Engineer: A tryptophan sits in a loop of our target, bacterial high-potential iron-sulfur protein, at a site it shares with leucines, valines and threonines.

The target is: MTKHTADTNRRRFIKLTVTGLAAAPLANAMFSGSAEAADMVSESEPTAVALKYKMDATKAPERKDKSAFCNNCSLYTGKPGDANGPCTVFGGKLVSSKGWCASWVKKA

The starting minibinder is: PEEQLLQPMANLIRNPQPSPSYPRAIWNIYEFNKDDYSKRELIRIIRRAIRIARRQPKSKKRRRILRTLRKMLRDVLQ

Co-folded model of the target and the binder:
Amino acid sequence: MTKHTADTNRRRFIKLTVTGLAAAPLANAMFSGSAEAADMVSESEPTAVALKYKMDATKAPERKDKSAFCNNCSLYTGKPGDANGPCTVFGGKLVSSKGWCASWVKKA
Amino acid sequence: PEEQLLQPMANLIRNPQPSPSYPRAIWNIYEFNKDDYSKRELIRIIRRAIRIARRQPKSKKRRRILRTLRKMLRDVLQ
């Protein structure tokens, strides 16, 4: 009974989530009434996909060095302690300091 | 489709960092994507990147970047 109901609900939620999430991100962006996140790199934009960029480095399957993060990358120009900072490979757009991408190069 | 790969390479070429391993960032872009693009597309992208690099001021950084881009082109053509 409980097992049967839970299994069915999982499948329906996954399907609805895909449809609903596409609309919700745009609507929720307006809650940032100040709307100042214009230069943040999206994981889904074509350049980010090409670079295998993830905002959370632990979610990047292509990442081999578990110590590699944007905040210790030569291309990252954010300040210590910043949650986000500019990245050269993205033309100065903001990346997550705890992210990673395929162009990661250890800061000298 | 070509622009999404070329643009990050161009950003690195136009804004070189002092690290001697900096050309590896360009190589990694190619390495992680070479199986997702056709040989013809890759050749065109790399040749465009070389043209951009040749227009930069002469420097050791520029020379290292050009060496890496030419290595990429050889890798595609083999």
């Amino acid at each position: 009974m409980t097992k049967h109901t839970a299994d069915t609900n999982r499948r329906r939620f996954i399907k609805l989530t895909v449809t609903g999430l596409a609309a919700a991100p745009l609507a929720n962006a307006m809650f940032s009434g100040s709307a100042e996140a214009a230069d943040m790199v999206s994981e889904s934009e074509p350049t980010a996909v090409a670079l295998k960029y993830k905002m959370d480095a632990t979610k990047a399957p292509e990442r081999k060095d578990k110590s590699a993060f944007c905040n210790n990358c030569s291309l990252y120009t954010g300040k210590p302690g910043d949650a986000n900072g500019p990245c050269t490979v993205f033309g100065g757009k903001l990346v997550s300091s705890k992210g990673w991408c395929a162009s990661w190069v250890k800061k000298a | 489709p070509e622009e999404q790969l070329l643009q990050p390479m161009a950003n690195l070429i136009r804004n070189p960092q002092p690290s001697p391993s900096y050309p590896r960032a360009i190589w990694n872009i190619y390495e992680f994507n070479k199986d997702d693009y056709s040989k013809r597309e890759l050749i065109r992208i790399i040749r465009r990147a070389i043209r951009i690099a040749r227009r930069q001021p002469k420097s050791k950084k520029r020379r290292r970047i050009l060496r890496t881009l030419r290595k990429m082109l050889r890798d595609v053509l083999q």

How do they meet?

Analyst: All structures here are modeled, so every effect on binding is a prediction rather than a measurement. The binder's first helix lays Pro8 against target Thr47 and Leu51, and Leu12 against target Leu75 and Val89. Its second helix reaches target Leu51, Leu75, Ala102 and Ser103, and forms a salt bridge to target Lys52.

Engineer: That is our first baseline, and all changes are to the binder. What about Asn15 to Phe, in the loop between those helices, with Asn28 to Asp in the second helix?

Analyst: The pair is predicted to impair binding severely. Asn15 rests on target Thr88, and Asn28 hydrogen-bonds to the backbone of target Ala102. Asp lacks the amide's hydrogen-bond donor, which may matter, but the new design has no reliable placement to inspect.

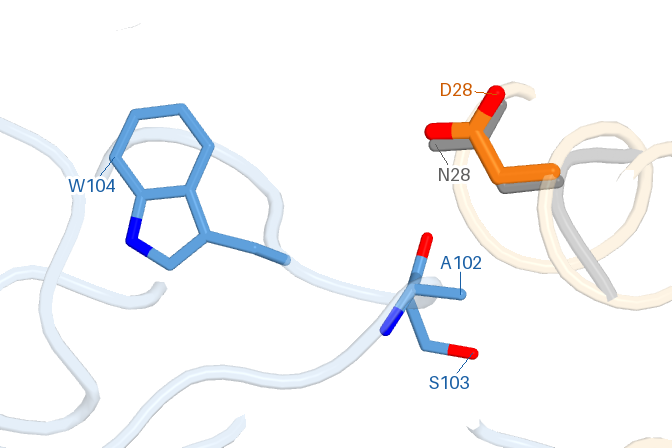
Asn28 to Asp is overlaid on the earlier pose, with the old side chain gray, the new one orange, and target Ala102, Ser103 and Trp104 blue. In every panel, a dashed line is a polar contact in that particular model; some don't hold up in repeat predictions, and the text doesn't count them.

Engineer: And Gln17 to Arg in that loop, with Ser21 to Ala in the second helix?

Analyst: This design ranks far better and becomes the baseline. Gln17 lies against target Leu75, whereas Arg hydrogen-bonds to target Thr88. Ala21 settles on target Val105, a nonpolar side chain that Ser only grazes. Binder Leu12 and Tyr22 also gain contact with Thr88, while Asn28 loses its bond to target Ala102. Either change could account for the gain.

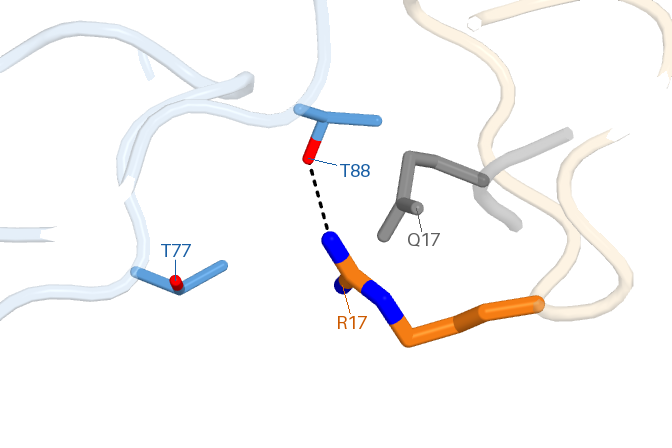
Gln17 to Arg is shown in the new pose beside target Thr77 and Thr88.

Engineer: How do Arg24 to Val, Ile29 to Val and Asn33 to Tyr fare in the second helix?

Analyst: They are strongly disfavored by the calculation. In the baseline, Arg24 touches target Val105, Ile29 meets target Leu51 and Ser103, and Asn33 bonds to the backbone of target Ala50. The shorter valines may fall out of reach and Tyr may not replace the amide, though the new arrangement is uncertain.

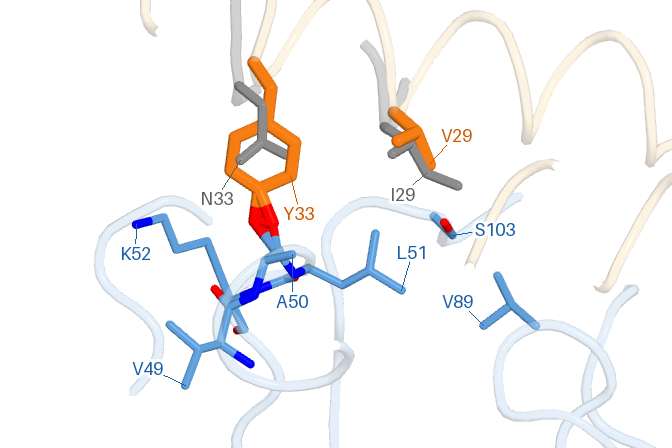
Ile29 to Val and Asn33 to Tyr appear with target Ala50, Leu51 and Ser103.

Engineer: What about Gln4 to Trp and Pro8 to His in the first helix?

Analyst: Predicted binding is greatly reduced. Trp4 keeps target Pro46 but trades Ala50 for Thr47. His8 retains proline's partners, adds packing on target Val89 and Phe90, and bonds to the backbones of Thr47 and Val89. These contacts don't explain the drop, and show that touching more of the target need not help.

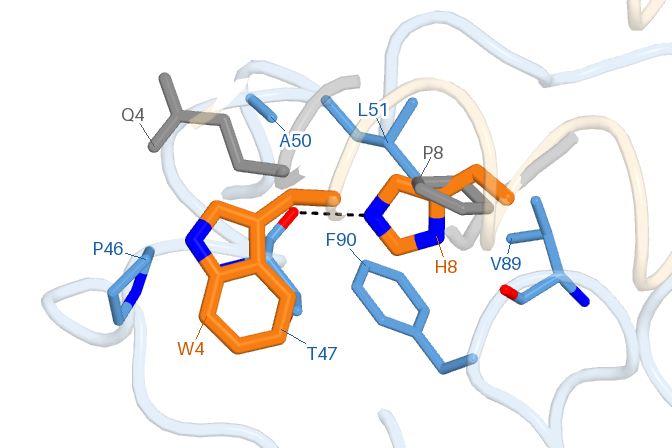
Gln4 to Trp and Pro8 to His are drawn with target Pro46, Thr47, Val89 and Phe90.

Engineer: Suppose we combine Pro8 to Glu, Ala21 to Leu and Asn28 to Thr.

Analyst: That ranks far worse, with no dependable pose. Pro8 lies on target Thr47 and Leu51, where a charge may be costly. Leu could crowd Ala21's place on target Val105, and Thr could miss the bond Asn28 now makes to the backbone of target Trp104.

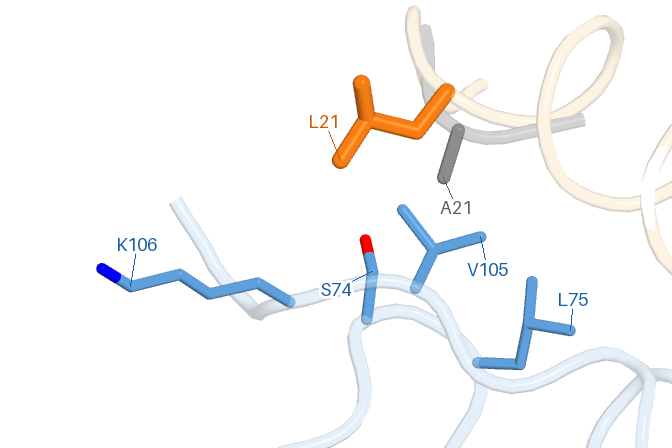
Ala21 to Leu is overlaid on the earlier pose near target Ser74, Leu75 and Val105.

Engineer: What happens with Leu12 to Phe in the first helix and Tyr22 to Ile in the second?

Analyst: The design is predicted to bind much more weakly. Both original residues cover target Leu75 and Thr88. Phe12 keeps only target Val89, Ile22 has no lasting contact, and binder Gln4 and Asn11 lose interactions too. Uncovering that patch plausibly outweighs a new bond from binder Asn33 to target Lys52.

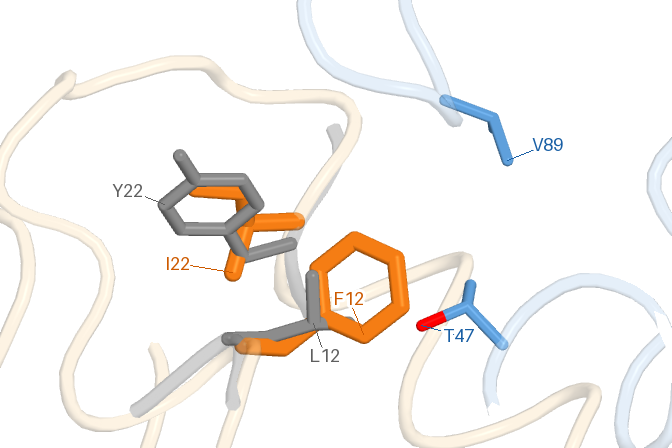
Leu12 to Phe and Tyr22 to Ile are shown in the new pose with target Thr47 and Val89.

Engineer: And Leu12 to Trp with Arg24 to Tyr?

Analyst: Predicted binding is sharply reduced, and the binder cannot be placed with confidence. Leu12 fits among target Leu75, Thr88 and Val89, where an indole may be the wrong shape. Replacing Arg24's flexible chain on target Val105 with a ring could also contribute.

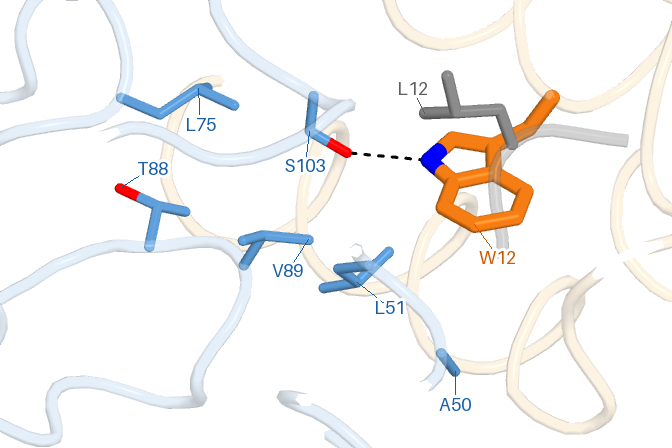
Leu12 to Trp appears among target Leu51, Leu75, Thr88 and Val89.

Engineer: How about Pro8 to Tyr and Asn11 to Trp in the first helix, plus Phe32 to Leu in the second?

Analyst: The calculation strongly disfavors them. In the baseline, Pro8 touches target Thr47 and Leu51, Asn11 bonds to the backbone of target Val89, and Phe32 lies against target Glu62, Trp100 and Ala102. Two large rings might push the first helix away, but no trustworthy pose shows this.

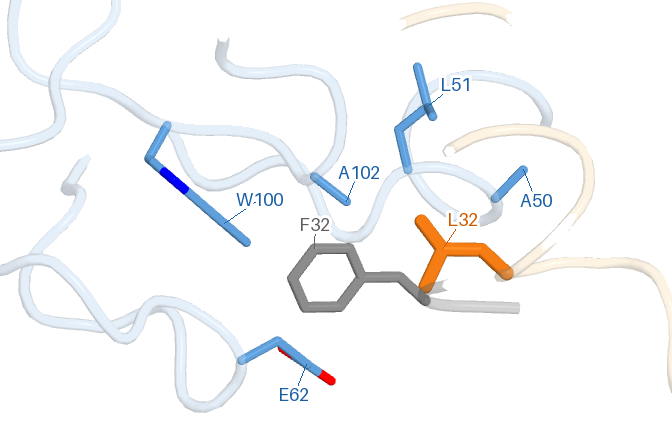
Phe32 to Leu is drawn with target Glu62, Trp100 and Ala102.

Engineer: What about Leu12 to Met, with Ala25 to Ser and Ile29 to Lys in the second helix?

Analyst: This ranks far worse, and its new contacts are unresolved. Ala25 and Ile29 both sit against target Ser103, with Ile29 also on Leu51. Polarity and charge may suit that close packing poorly, while Met may fit target Leu75 and Val89 less snugly than Leu12.

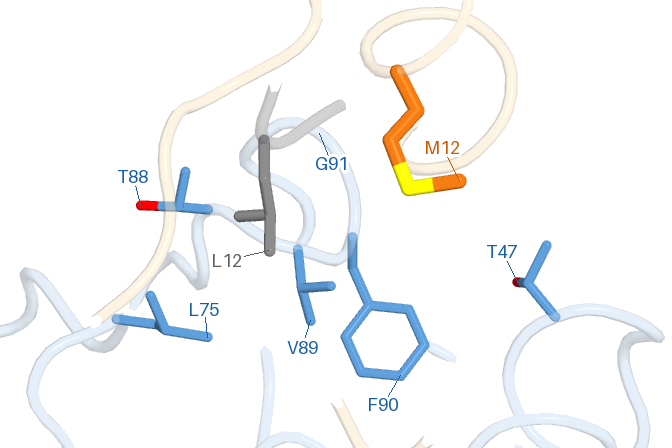
Leu12 to Met is overlaid on the earlier pose beside target Leu75, Thr88 and Val89.

Engineer: And Gln4 to Glu, Ala25 to Val and Asn28 to Arg?

Analyst: They are predicted to impair binding greatly. Glu4 keeps target Pro46 but loses Ala50. Val25 adds target Leu75 and Val105, and Arg28 adds target Ala102 while keeping the Trp104 bond. Meanwhile, binder Leu12, Arg24 and Ile29 lose Leu75, Val105 and Ser103 respectively, suggesting that the extra bulk displaces its neighbors.

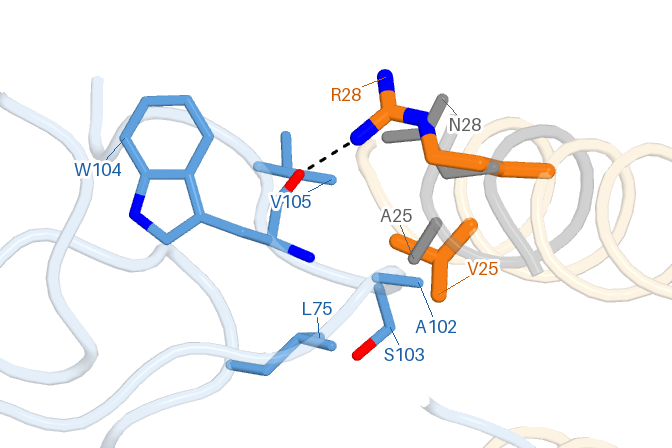
Ala25 to Val and Asn28 to Arg appear with target Leu75, Ala102, Trp104 and Val105.

Engineer: What do Ala21 to Trp, Ala25 to Asn and Phe32 to Gln do?

Analyst: The design is predicted to bind far more weakly. Trp21 still touches only target Val105, and Gln32 keeps only target Ala102. Asn25 gains hydrogen bonds to target Ser74 and Ser103, but binder Tyr22 leaves target Thr88. The new bonds may not repay the cost of stripping water from an amide.

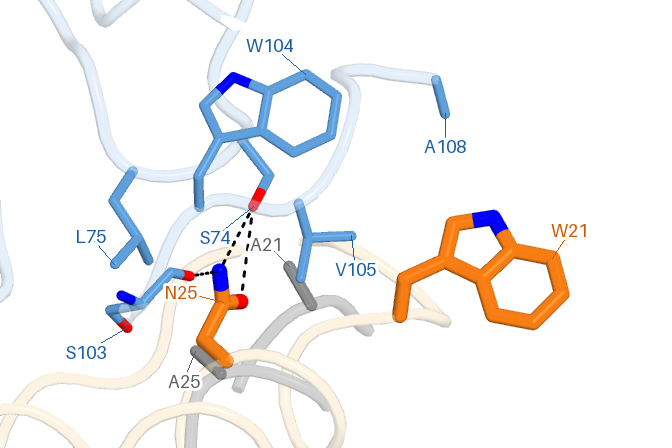
Ala21 to Trp and Ala25 to Asn are shown with target Ser74, Leu75, Ser103 and Val105.

Engineer: Consider Met9 to Ile in the first helix, with Pro23 to Ala and Phe32 to Ala in the second.

Analyst: Predicted binding is improved, making this the baseline. Positions 9 and 23 have no steady target contact before or after. Ala32 gives up the ring's packing on target Glu62 and Trp100 and only brushes Lys52 and Ala102. The contacts offer no explanation, though removing a proline could steady the helix.

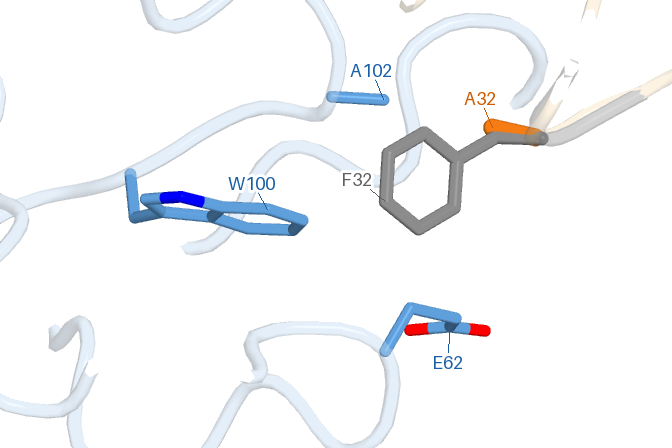
Phe32 to Ala is drawn beside target Glu62, Trp100 and Ala102.

Engineer: How do Pro8 to Leu, Ala25 to Gly and Ile29 to Leu compare?

Analyst: They rank far worse. Leu8 adds target Ala50, but positions 25 and 29 stop packing against target Ser103, leaving a backbone hydrogen bond from Gly25. Binder Asn11 and Leu12 also lose packing on target Val89 and Thr88, respectively. Both helices seem to fit less closely.

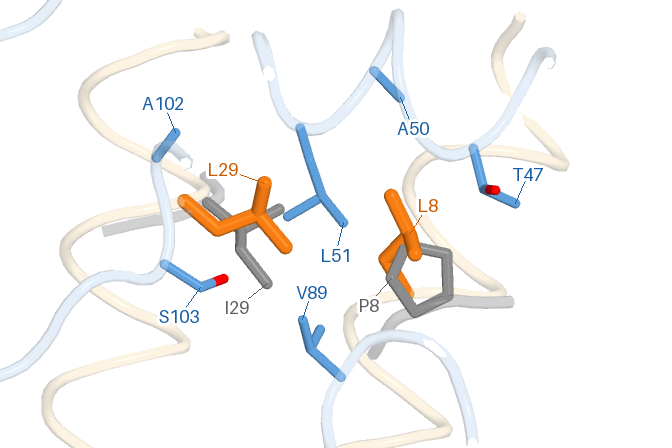
Pro8 to Leu and Ile29 to Leu appear with target Thr47, Ala50, Leu51 and Ser103.

Engineer: And Leu12 to Pro with Tyr22 to Thr?

Analyst: The pair is disfavored by the calculation. Pro12 keeps only target Val89, and Thr22 scarcely reaches target Leu75. Binder Ala25 picks up Leu75 and Asn11 picks up target Gly91, apparently too little to replace the lost cover over Leu75 and Thr88.

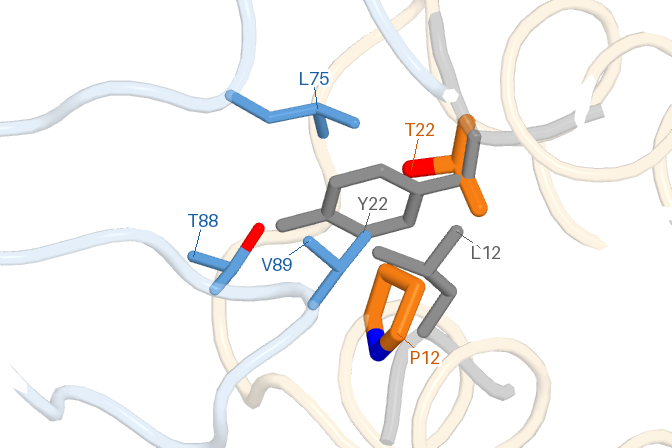
Leu12 to Pro and Tyr22 to Thr are shown with target Leu75, Thr88 and Val89.

Engineer: What about Ala21 to Ser, with Asp75 to Glu in the binder's fourth helix?

Analyst: Predicted binding is essentially unchanged, so the baseline stays. Ser21 keeps target Val105 and adds a hydrogen bond to target Ser74, while binder position 75 remains off the interface. Either small residue seems acceptable at 21.

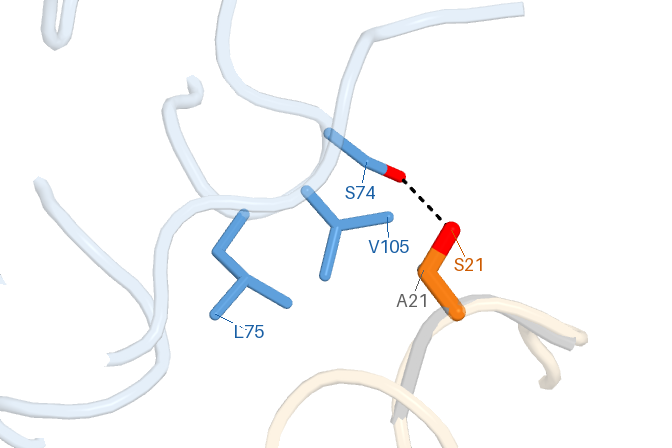
Ala21 to Ser is drawn with target Ser74, Leu75 and Val105.

Engineer: Take Pro1 to Ser at the chain's start, Asn15 to Ala in the loop, and Lys60 to Arg in the fourth helix.

Analyst: This design is predicted to bind more tightly and becomes the baseline. Ala15 only skims target Thr88, where Asn rests against it, and positions 1 and 60 make no sustained target contact in either form. The source of the gain is unclear.

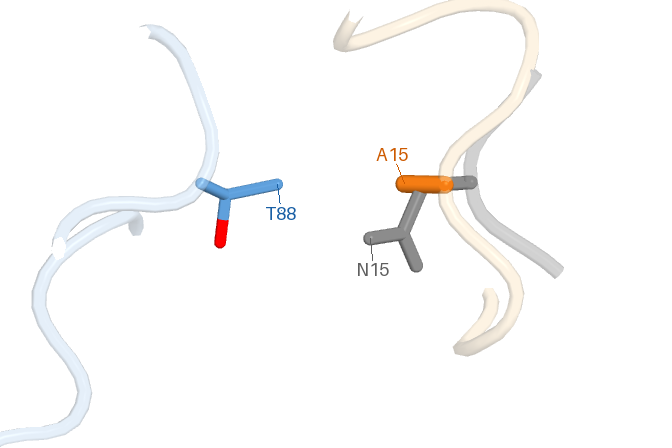
Asn15 to Ala appears beside target Thr88.

Engineer: What follows from Leu12 to Phe, Arg17 to Lys and Arg24 to Ala?

Analyst: Predicted binding is greatly reduced. Phe12 trades target Thr88 for Ser103, and binder Asn11 loses its bond to target Val89. Arg17 by now only grazes target Thr77, Lys finds no steady partner, and Ala24 keeps target Val105. Both Phe12 designs lose the Asn11 bond, hinting that the ring shifts the first helix.

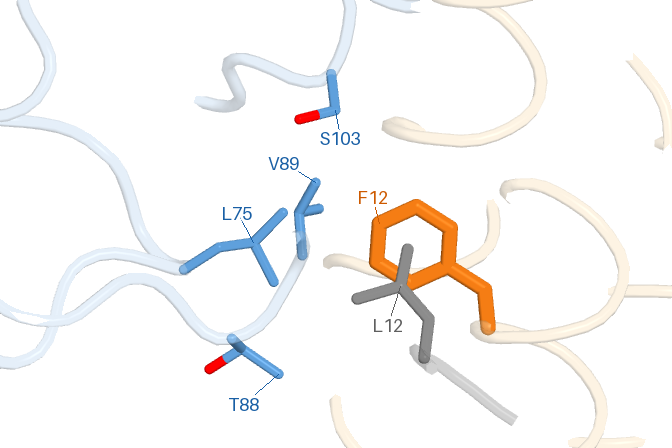
Leu12 to Phe is shown among target Leu75, Thr88, Val89 and Ser103.

Engineer: And Gln4 to Met, Asn11 to Ser and Leu12 to Met?

Analyst: That ranks far worse. Met4 swaps target Ala50 for Val49, the shorter Ser11 loses the bond to target Val89, and Met12 leaves target Leu75 and Thr88. Binder Tyr22 also loses Thr88, so the central packing appears to loosen.

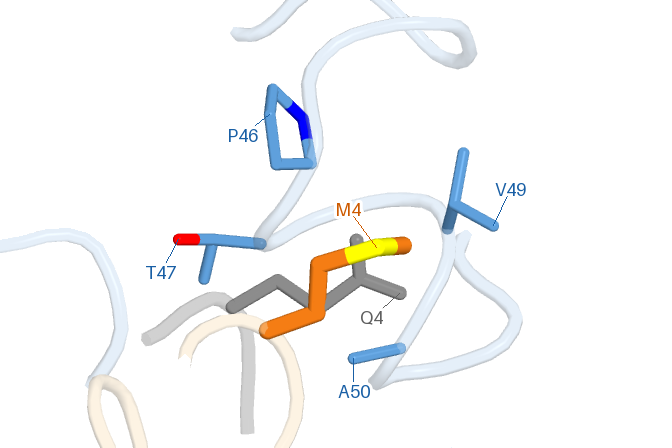
Gln4 to Met is drawn with target Pro46, Thr47, Val49 and Ala50.

Engineer: Which design is best overall?

Analyst: The current baseline, which ranks far better than the start and has a confidently predicted interface. It carries Pro1 to Ser, Met9 to Ile, Asn15 to Ala, Gln17 to Arg, Ser21 to Ala, Pro23 to Ala, Phe32 to Ala and Lys60 to Arg.

Its sequence is: SEEQLLQPIANLIRAPRPSPAYARAIWNIYEANKDDYSKRELIRIIRRAIRIARRQPKSRKRRRILRTLRKMLRDVLQ

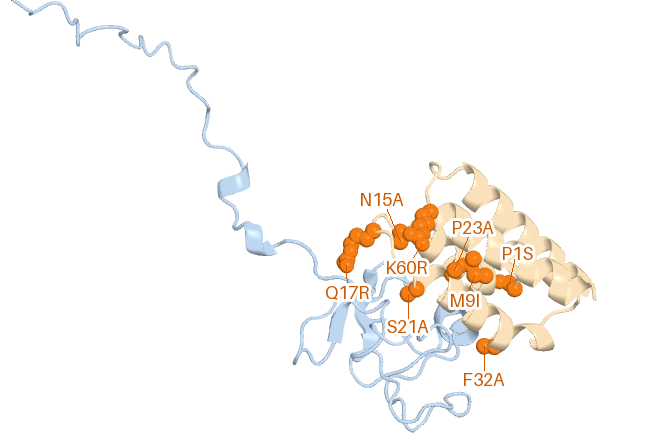
The final complex shows the target in pale blue and the binder in pale orange, with side chains that differ from the start as orange spheres.

Engineer: So what does this target want from a binder?

Analyst: The changes come in groups, so single-position preferences are inferences. The predictions favor closely fitted, largely nonpolar packing: binder Leu12 and Tyr22 over target Leu75 and Thr88, and Pro8 and Ile29 on target Leu51. They favor small side chains too, with Ala25 against target Ser103 and Ala or Ser at 21 against target Val105.

Around that core, the favored design uses the amides of Asn11, Asn28 and Asn33 to bond to the target backbone at Val89, Trp104 and Ala50. Binder Gln4 rests on target Pro46 and Ala50, Arg24 rests on target Val105, and Asp36 pairs with target Lys52. Binder Arg17 accompanies the largest predicted gain, and position 32 needs no ring.

The predictions argue against replacing binder Pro8, Leu12, Ala25 or Ile29, even with similar residues, and against adding bulk or hydrogen bonds at the expense of the existing fit.